# Redesigning a minibinder against carbonic anhydrase, one replacement at a time

The target is a carbonic anhydrase from Propionibacteriales, a member of the enzyme family that interconverts carbon dioxide and bicarbonate. The binder is a 68-residue minibinder. Every structure and outcome here is computed: the changes in binding are predictions, and none has been measured.

Target sequence: MTQDLTSSRPRPPEGFADLIAANRRYSISFPHGFDGIAHAGVLILTCMDSRLEPLEMFGLFLGEAKILRTAGGRLTDAGLAAMVMGVHKLRVNRILIVPHTSCAAASKTEEEMRATIEEIAGVEVGDFRFGVDPDQLGRLREDVDAVRAHPLIGPFAEVGGFLYNVETGQVEQIC

Starting design: RFEGLSDSVKQVIRDILKDIPEFTSARIIQDFIFSNFQLSKEDFLILAAIFRRYLATGDVDFLRRLLD

The two are predicted to dock like this:
Amino acid sequence: MTQDLTSSRPRPPEGFADLIAANRRYSISFPHGFDGIAHAGVLILTCMDSRLEPLEMFGLFLGEAKILRTAGGRLTDAGLAAMVMGVHKLRVNRILIVPHTSCAAASKTEEEMRATIEEIAGVEVGDFRFGVDPDQLGRLREDVDAVRAHPLIGPFAEVGGFLYNVETGQVEQIC
Amino acid sequence: RFEGLSDSVKQVIRDILKDIPEFTSARIIQDFIFSNFQLSKEDFLILAAIFRRYLATGDVDFLRRLLD
């Protein structure tokens, strides 16, 4: 296999056709009638990392939880708004914030990530914020504290911070 | 809480119990249910809560008792 030294992966000539074809098979026996309620009362904010399967890793079924994913599992303004909606419209009463081990978003500072992306892309990033931070557990505690302190969330839901180990599949509660 | 289970719910439990070692995850159980049964949303969510407890505890006898 010859390693490609370019900054980007060639786009496949078929575009999205394989994904659409797979969706056709998925939909043949698809159940209907589900609503958007979190029927186990759970909302999970976790990383976008492909090694994570948020429902599966907590033994949750279709319809049981709301899932939010960001780089590094970091709280964002959009995530916070989704948590408020989850608590008050979708019956969420337990919120888990779950970063993971060996996370790219915890390997660099904002400055380092910016420099890396600018070098690869050949364009300036500007004032864009990635939400990365090497102090992963510090940011986890900060994000959990912010959610707990929110007047529309904290009185209505239990909030916890967890670390998922991509080597073992185990979760440890940090806060 | 798990009283008055429908015949459909009980049949799913019976079928899964026949080969319980194969049902090691929520996705496997869910895919089996959707492939083999036409359930109401309510019945599926009851089964989801039942099997979430089974997956959390490993308690096969819990499942058996629901059929009594």

In the starting model, the binder lays its second and third helices, plus the loop before them, against target loops around Pro31 to Ala40 and Glu53 to Glu64. The middle is greasy: binder Ile29, Phe34, Phe44, Ala48, Phe51 and Leu55 cover target residues such as Phe61, Leu62 and Pro31. Charge frames it, with binder Arg27 paired to target Glu53, Lys41 to Asp35 and Arg52 to Glu64. Each design below changes one or two binder residues in the running best, and its replacements are kept only if it ranks higher.

## Leucine 55 to tyrosine

Leu55 sits on helix 3, where it packed against target Phe61. Tyrosine is larger and aromatic, but brings a polar hydroxyl. This design ranked lower than the starting design, which remained the running best. Tyr55 found no lasting contact with the target, and neighboring Phe51 also lost its packing on Phe61. The bulkier side chain probably fits poorly here.

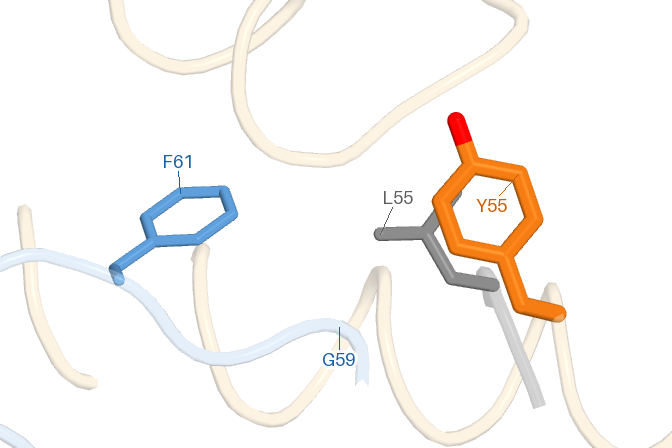
Leucine 55 to tyrosine near target Gly59 and Phe61, with the old side chain in gray, the new one in orange and the target's residues in blue. In every panel, a dashed line is a polar contact in that particular model; the text counts only contacts that most of the models share.

## Alanine 26 to phenylalanine, with alanine 48 to leucine

Both alanines lie against the target: Ala26 on helix 2 touched Gly59 and Phe61, and Ala48 on helix 3 touched Phe61 and Glu64. Both replacements add greasy bulk. The pair was predicted to bind far more weakly, and the running best was unchanged. The model could not place this binder with confidence, so there are no new contacts to read. Crowding is a likely cause, though the pair doesn't show which residue matters more.

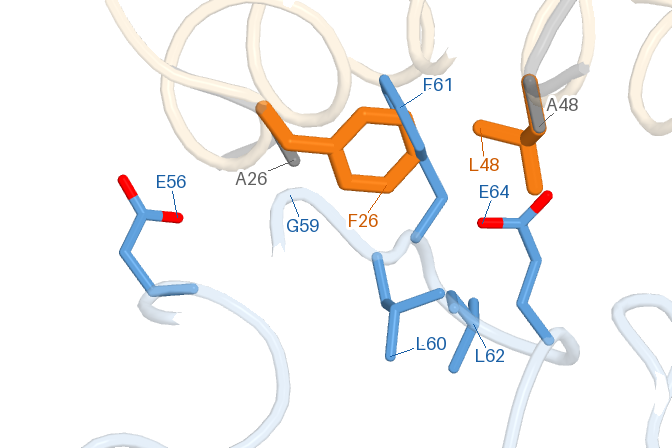
Alanine 26 to phenylalanine and alanine 48 to leucine, laid onto the earlier design's pose, near target Glu56, Gly59, Leu60, Phe61, Leu62 and Glu64.

## Alanine 26 to threonine

Here Ala26, in contact with target Gly59 and Phe61, gained a modest, partly polar side chain. The design underperformed the running best in silico and was set aside. Yet Thr26 kept both contacts, added Leu60, and formed a hydrogen bond to that residue's backbone. Elsewhere, binder Gln30 lost its packing on Leu62 and Leu55 its packing on Phe61. Those losses may outweigh the local gain, but the contacts don't settle it.

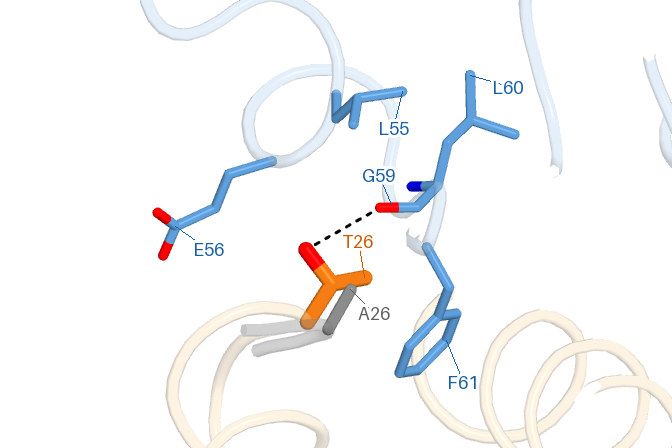
Alanine 26 to threonine near target Leu55, Glu56, Gly59, Leu60 and Phe61.

## Serine 25 to arginine, with leucine 45 to phenylalanine

Ser25, in the loop before helix 2, hydrogen-bonded to target Glu56. Leu45, on helix 3, packed on His39. The replacements put a positive charge beside an acid and a broad aromatic ring in place of a smaller greasy chain. Predicted affinity increased, and both changes were carried forward. Arg25 now packed against Glu56, while Phe45 reached Phe34, His39, Gly63 and Glu64. Phe45's larger surface probably helped, but the two changes arrived together and share the credit.

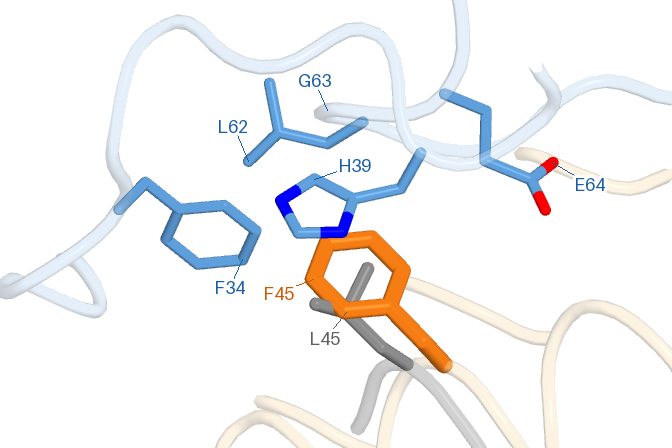
Leucine 45 to phenylalanine near target Phe34, His39, Leu62, Gly63 and Glu64.

## Phenylalanine 34 to valine

Binder Phe34, on helix 2, packed on target Pro31, Phe34 and Leu62. Valine stays greasy but is much smaller. The shortened version was predicted to destabilize the complex, and Phe34 stayed. Val34 held on to Pro31 alone, which fits a simple loss of size. Binder Arg52 also came close to target Arg94, a pairing of like charges.

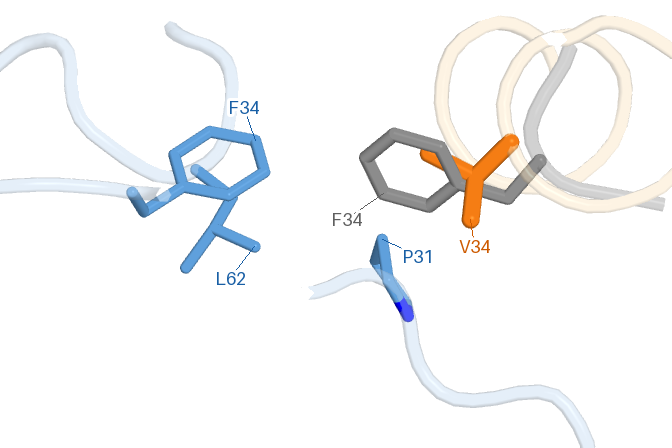
Phenylalanine 34 to valine near target Pro31, Phe34 and Leu62.

## Phenylalanine 34 to methionine

At the same position, methionine offers a long, flexible, greasy chain in place of the ring that touched target Pro31, Phe34 and Leu62. This design ranked level with the running best, so phenylalanine was retained. Met34 kept Pro31 and Phe34 but gave up Leu62. Its length may make up for most of what the ring provided.

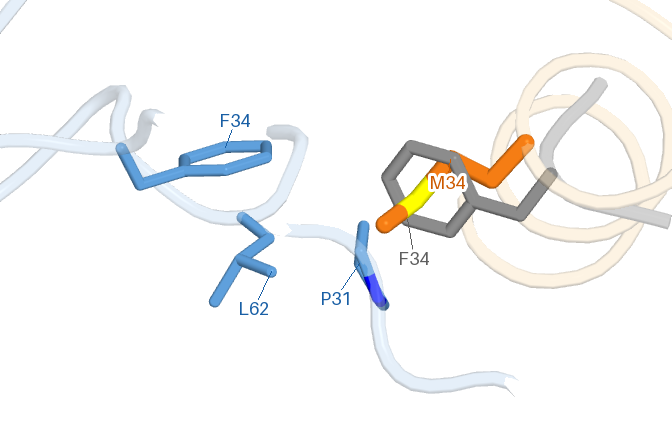
Phenylalanine 34 to methionine near target Pro31, Phe34 and Leu62.

## Phenylalanine 45 to serine

This replacement tested Phe45 by itself, trading a ring that covered target Phe34, His39, Gly63 and Glu64 for a small polar group. The complex was predicted to be weaker, and Phe45 remained. Ser45 only grazed His39. Binder Arg25 did form a salt bridge with Glu56, but that evidently did not make up the difference. Lost greasy surface is the likeliest reason.

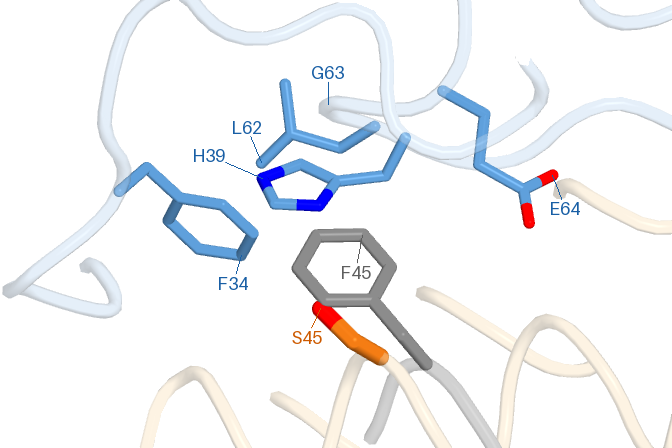
Phenylalanine 45 to serine near target Phe34, His39, Leu62, Gly63 and Glu64.

## Isoleucine 29 to glutamate, with phenylalanine 45 to glutamine

Ile29, on helix 2, packed on target Phe61; Phe45 covered Phe34, His39, Gly63 and Glu64. One replacement introduces a negative charge, the other a polar amide. The design ranked far below the running best, and neither change was kept. No trustworthy placement emerged from the model. A charge facing Phe61 and polarity in place of Phe45 both look unfavorable, but their shares can't be separated.

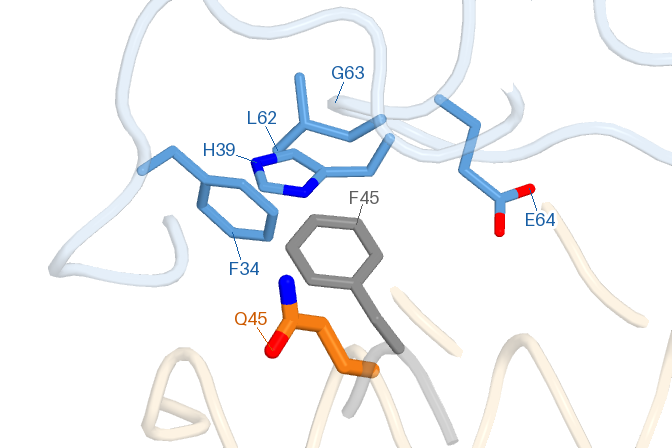
Phenylalanine 45 to glutamine near target Phe34, His39, Leu62, Gly63 and Glu64.

## Glutamate 42 to lysine, with phenylalanine 44 to tyrosine

Glu42, on helix 3, had no steady contact with the target, and its replacement reverses the charge. Phe44, on the same helix, packed on target Phe34 and Phe61; tyrosine adds a hydroxyl to the ring. Together they outperformed the running best in silico, and both were carried forward. Lys42 still touched nothing steadily. Tyr44 kept Phe34, lost Phe61, and gained a hydrogen bond to the backbone of Leu62. That new bond is a plausible source of the gain, though Lys42 may contribute too.

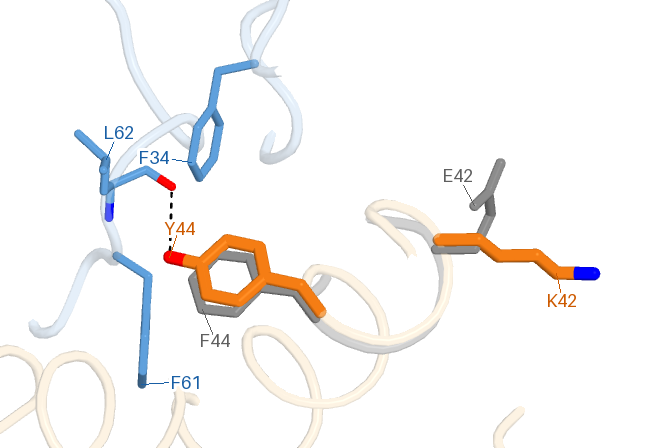
Phenylalanine 44 to tyrosine and glutamate 42 to lysine near target Phe34, Phe61 and Leu62.

## Alanine 26 to phenylalanine, with arginine 52 to proline

Ala26 packed on target Gly59 and Phe61, and its backbone bonded to Glu56. Arg52, on helix 3, held a salt bridge with Glu64. The design was predicted to bind far more weakly, leaving the running best in place. Again the binder could not be confidently positioned. Proline generally disrupts helices and cannot replace arginine's charge, while phenylalanine adds bulk at 26; either could be responsible.

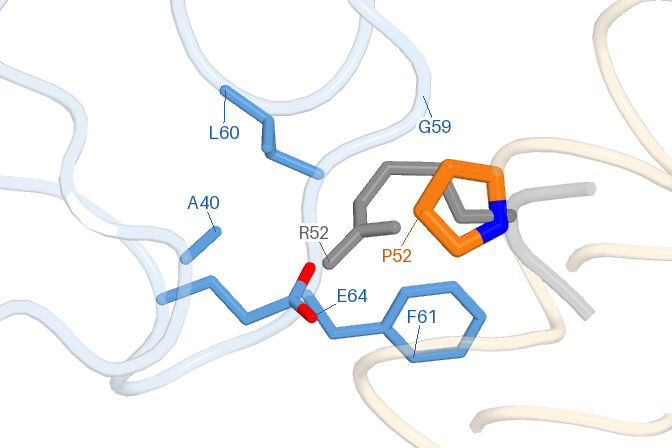
Arginine 52 to proline, laid onto the earlier design's pose, near target Ala40, Gly59, Leu60, Phe61 and Glu64.

## Phenylalanine 34 to asparagine, with tyrosine 44 to phenylalanine

Binder Phe34 packed on target Pro31, Phe34 and Leu62, and Tyr44 combined packing on Phe34 with its bond to the backbone of Leu62. One replacement is small and polar; the other removes the hydroxyl. Predicted affinity decreased sharply, and both originals stayed. The model gave no reliable arrangement to inspect. Polar asparagine in a greasy spot is a reasonable suspect, but the pair cannot prove it.

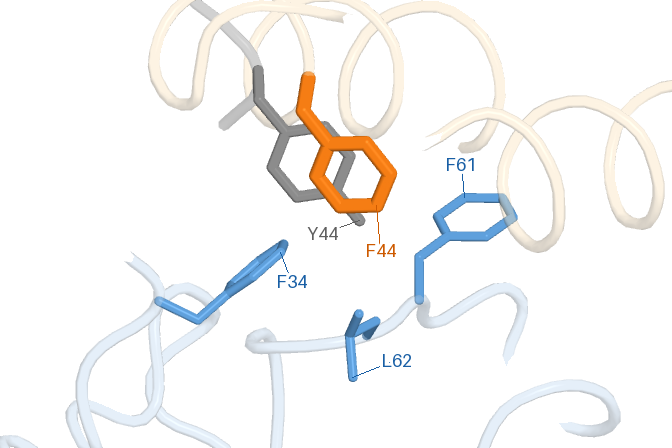
Tyrosine 44 to phenylalanine near target Phe34, Phe61 and Leu62.

## Phenylalanine 45 to methionine, with arginine 52 to glutamine

Phe45 covered target Phe34, His39, Gly63 and Glu64, and Arg52 was paired with Glu64. Methionine keeps the grease without the ring, and glutamine keeps polarity without the charge. The result ranked far lower and was not adopted. Met45 retained only His39 and Gly63, while Gln52 packed on Leu60 with no salt bridge. Losing both the ring and the charge may explain the drop, in unknown proportions.

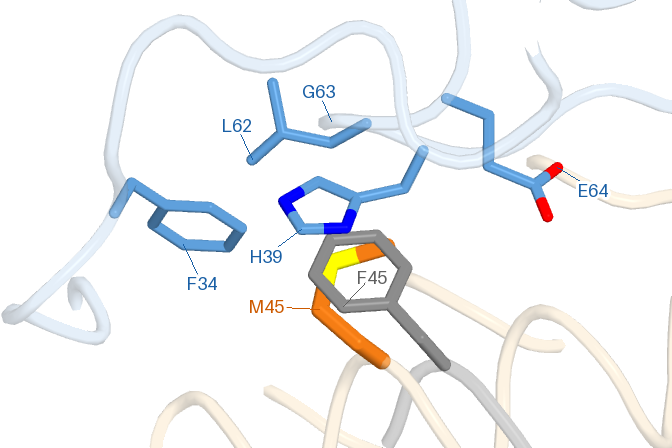
Phenylalanine 45 to methionine near target Phe34, His39, Leu62, Gly63 and Glu64.

## Tyrosine 44 to isoleucine

Tyr44 packed on target Phe34 and hydrogen-bonded to the backbone of Leu62. Isoleucine is greasy but has neither ring nor hydroxyl. The design was predicted to bind more weakly than the running best, so tyrosine stayed. Ile44 made only slight contact with Phe34 and Phe61, and it cannot form the side-chain hydrogen bond, a likely part of the cost.

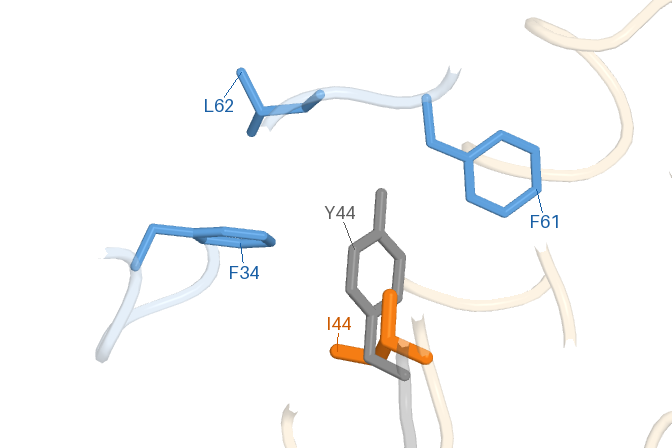
Tyrosine 44 to isoleucine near target Phe34, Phe61 and Leu62.

## Arginine 27 to histidine, with phenylalanine 34 to tyrosine

Arg27, on helix 2, formed a salt bridge with target Glu53 and a backbone hydrogen bond to Glu56. Binder Phe34 packed on Pro31, Phe34 and Leu62. This pair ranked lower, and neither replacement was kept. His27 kept the backbone bond and added contacts with Glu56, but lost Glu53. Tyr34 lost Leu62. The missing salt bridge may matter, though the tyrosine could share the blame.

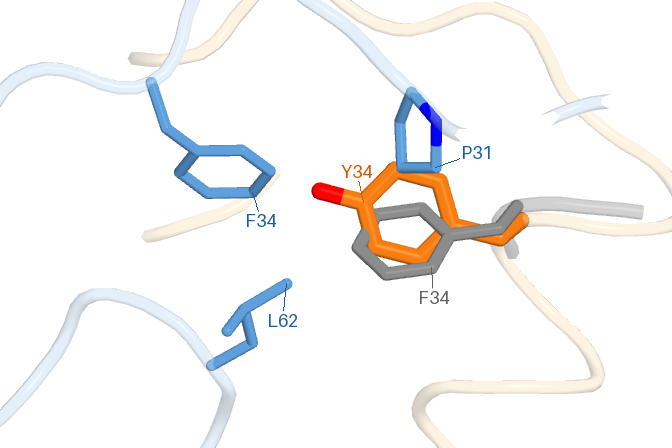
Phenylalanine 34 to tyrosine near target Pro31, Phe34 and Leu62.

## Arginine 52 to methionine, with leucine 55 to glutamate

Arg52 was paired with target Glu64, and Leu55 packed on Phe61. The replacements remove a positive charge from one position and put a negative charge at the other. The complex was predicted to be strongly destabilized, and the running best stood. No dependable pose was found. Both changes run against their surroundings, one beside an acid and one beside an aromatic ring, but their effects remain tangled.

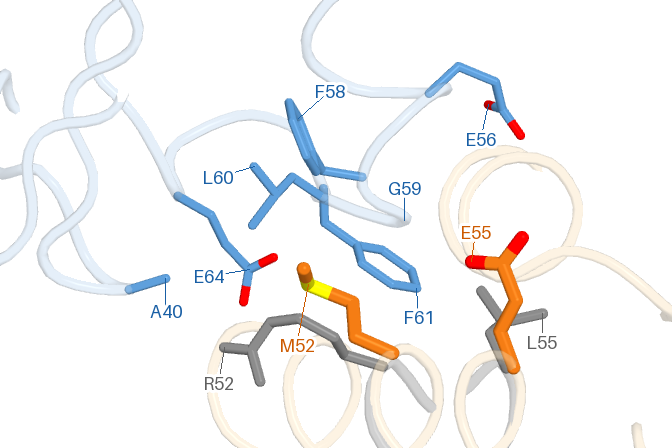
Arginine 52 to methionine and leucine 55 to glutamate, laid onto the earlier design's pose, near target Ala40, Glu56, Phe58, Gly59, Leu60, Phe61 and Glu64.

## Lysine 41 to isoleucine

Lys41, on helix 3, packed on target Gly33 and Phe34 and hydrogen-bonded to the backbone of His32. Isoleucine gives up that bond and the charge. The design was predicted to bind more tightly, and Ile41 was carried forward. It still packed on Gly33 and Phe34. A greasy side chain probably suits these neighbors better than a charged one, enough to offset the lost bond.

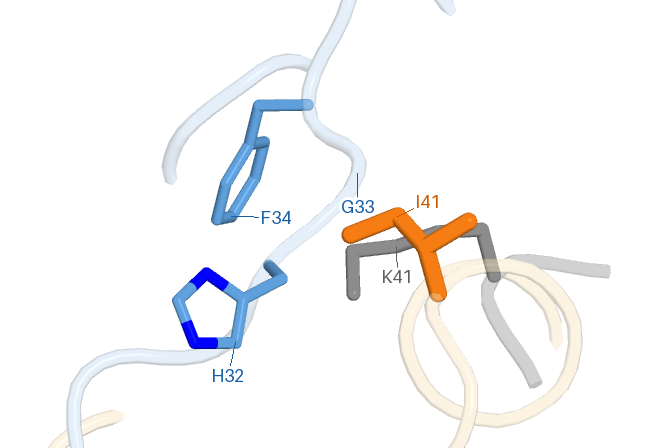
Lysine 41 to isoleucine near target His32, Gly33 and Phe34.

## Arginine 52 to tyrosine

Arg52 both packed on target Glu64 and formed a salt bridge with it. Tyrosine swaps the charge for a ring. This design underperformed in silico, and arginine stayed. Tyr52 packed on Gly59 and Leu60 instead, leaving Glu64 without its partner. The loss of opposite charges is the likely reason.

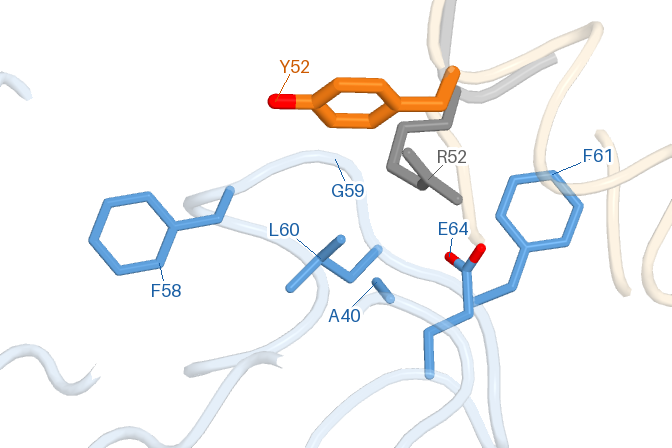
Arginine 52 to tyrosine near target Ala40, Phe58, Gly59, Leu60, Phe61 and Glu64.

## The overall best

The best design overall carries Arg25, Ile41, Lys42, Tyr44 and Phe45, and is predicted to bind far more tightly than the starting design.

Final design: RFEGLSDSVKQVIRDILKDIPEFTRARIIQDFIFSNFQLSIKDYFILAAIFRRYLATGDVDFLRRLLD

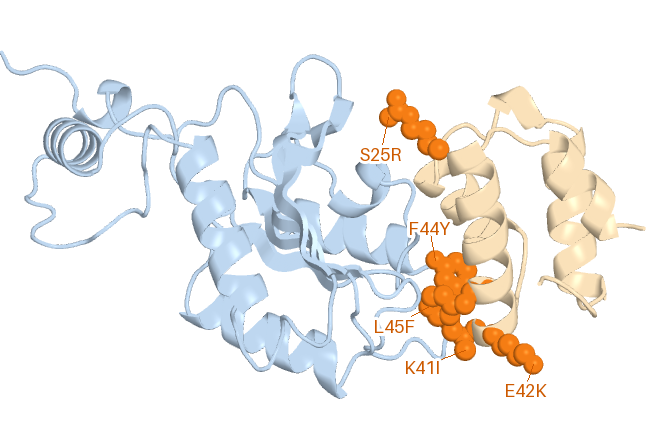
The whole final complex, with the target in pale blue, the binder in pale orange and the side chains that differ from the start as orange spheres.

## What this target wants from a binder

The predictions favor a greasy center with well-placed polar contacts. Around target Phe34, His39 and Gly63, binder position 45 wants a large aromatic: serine alone was worse. Position 34 needs greasy length, since methionine matched phenylalanine while valine fell short. Position 41 favors isoleucine over lysine beside Gly33 and Phe34. At 44, tyrosine offers both a ring and a hydrogen bond to the backbone of Leu62; isoleucine was worse, but tyrosine's edge over phenylalanine was never tested alone.

Near target Phe61, leucine at 55 outranked tyrosine, and alanine at 26 outranked threonine. Larger or charged replacements at 26, 29, 48 and 55 appeared in pairs that fared badly, so avoiding them is sensible but less certain.

Target acids call for positive charge. Arginine at 52, facing Glu64, outranked tyrosine, and every other replacement there came in a poor pair. Arginine at 27, facing Glu53, and at 25, near Glu56, are reasonable choices, though neither was tested alone.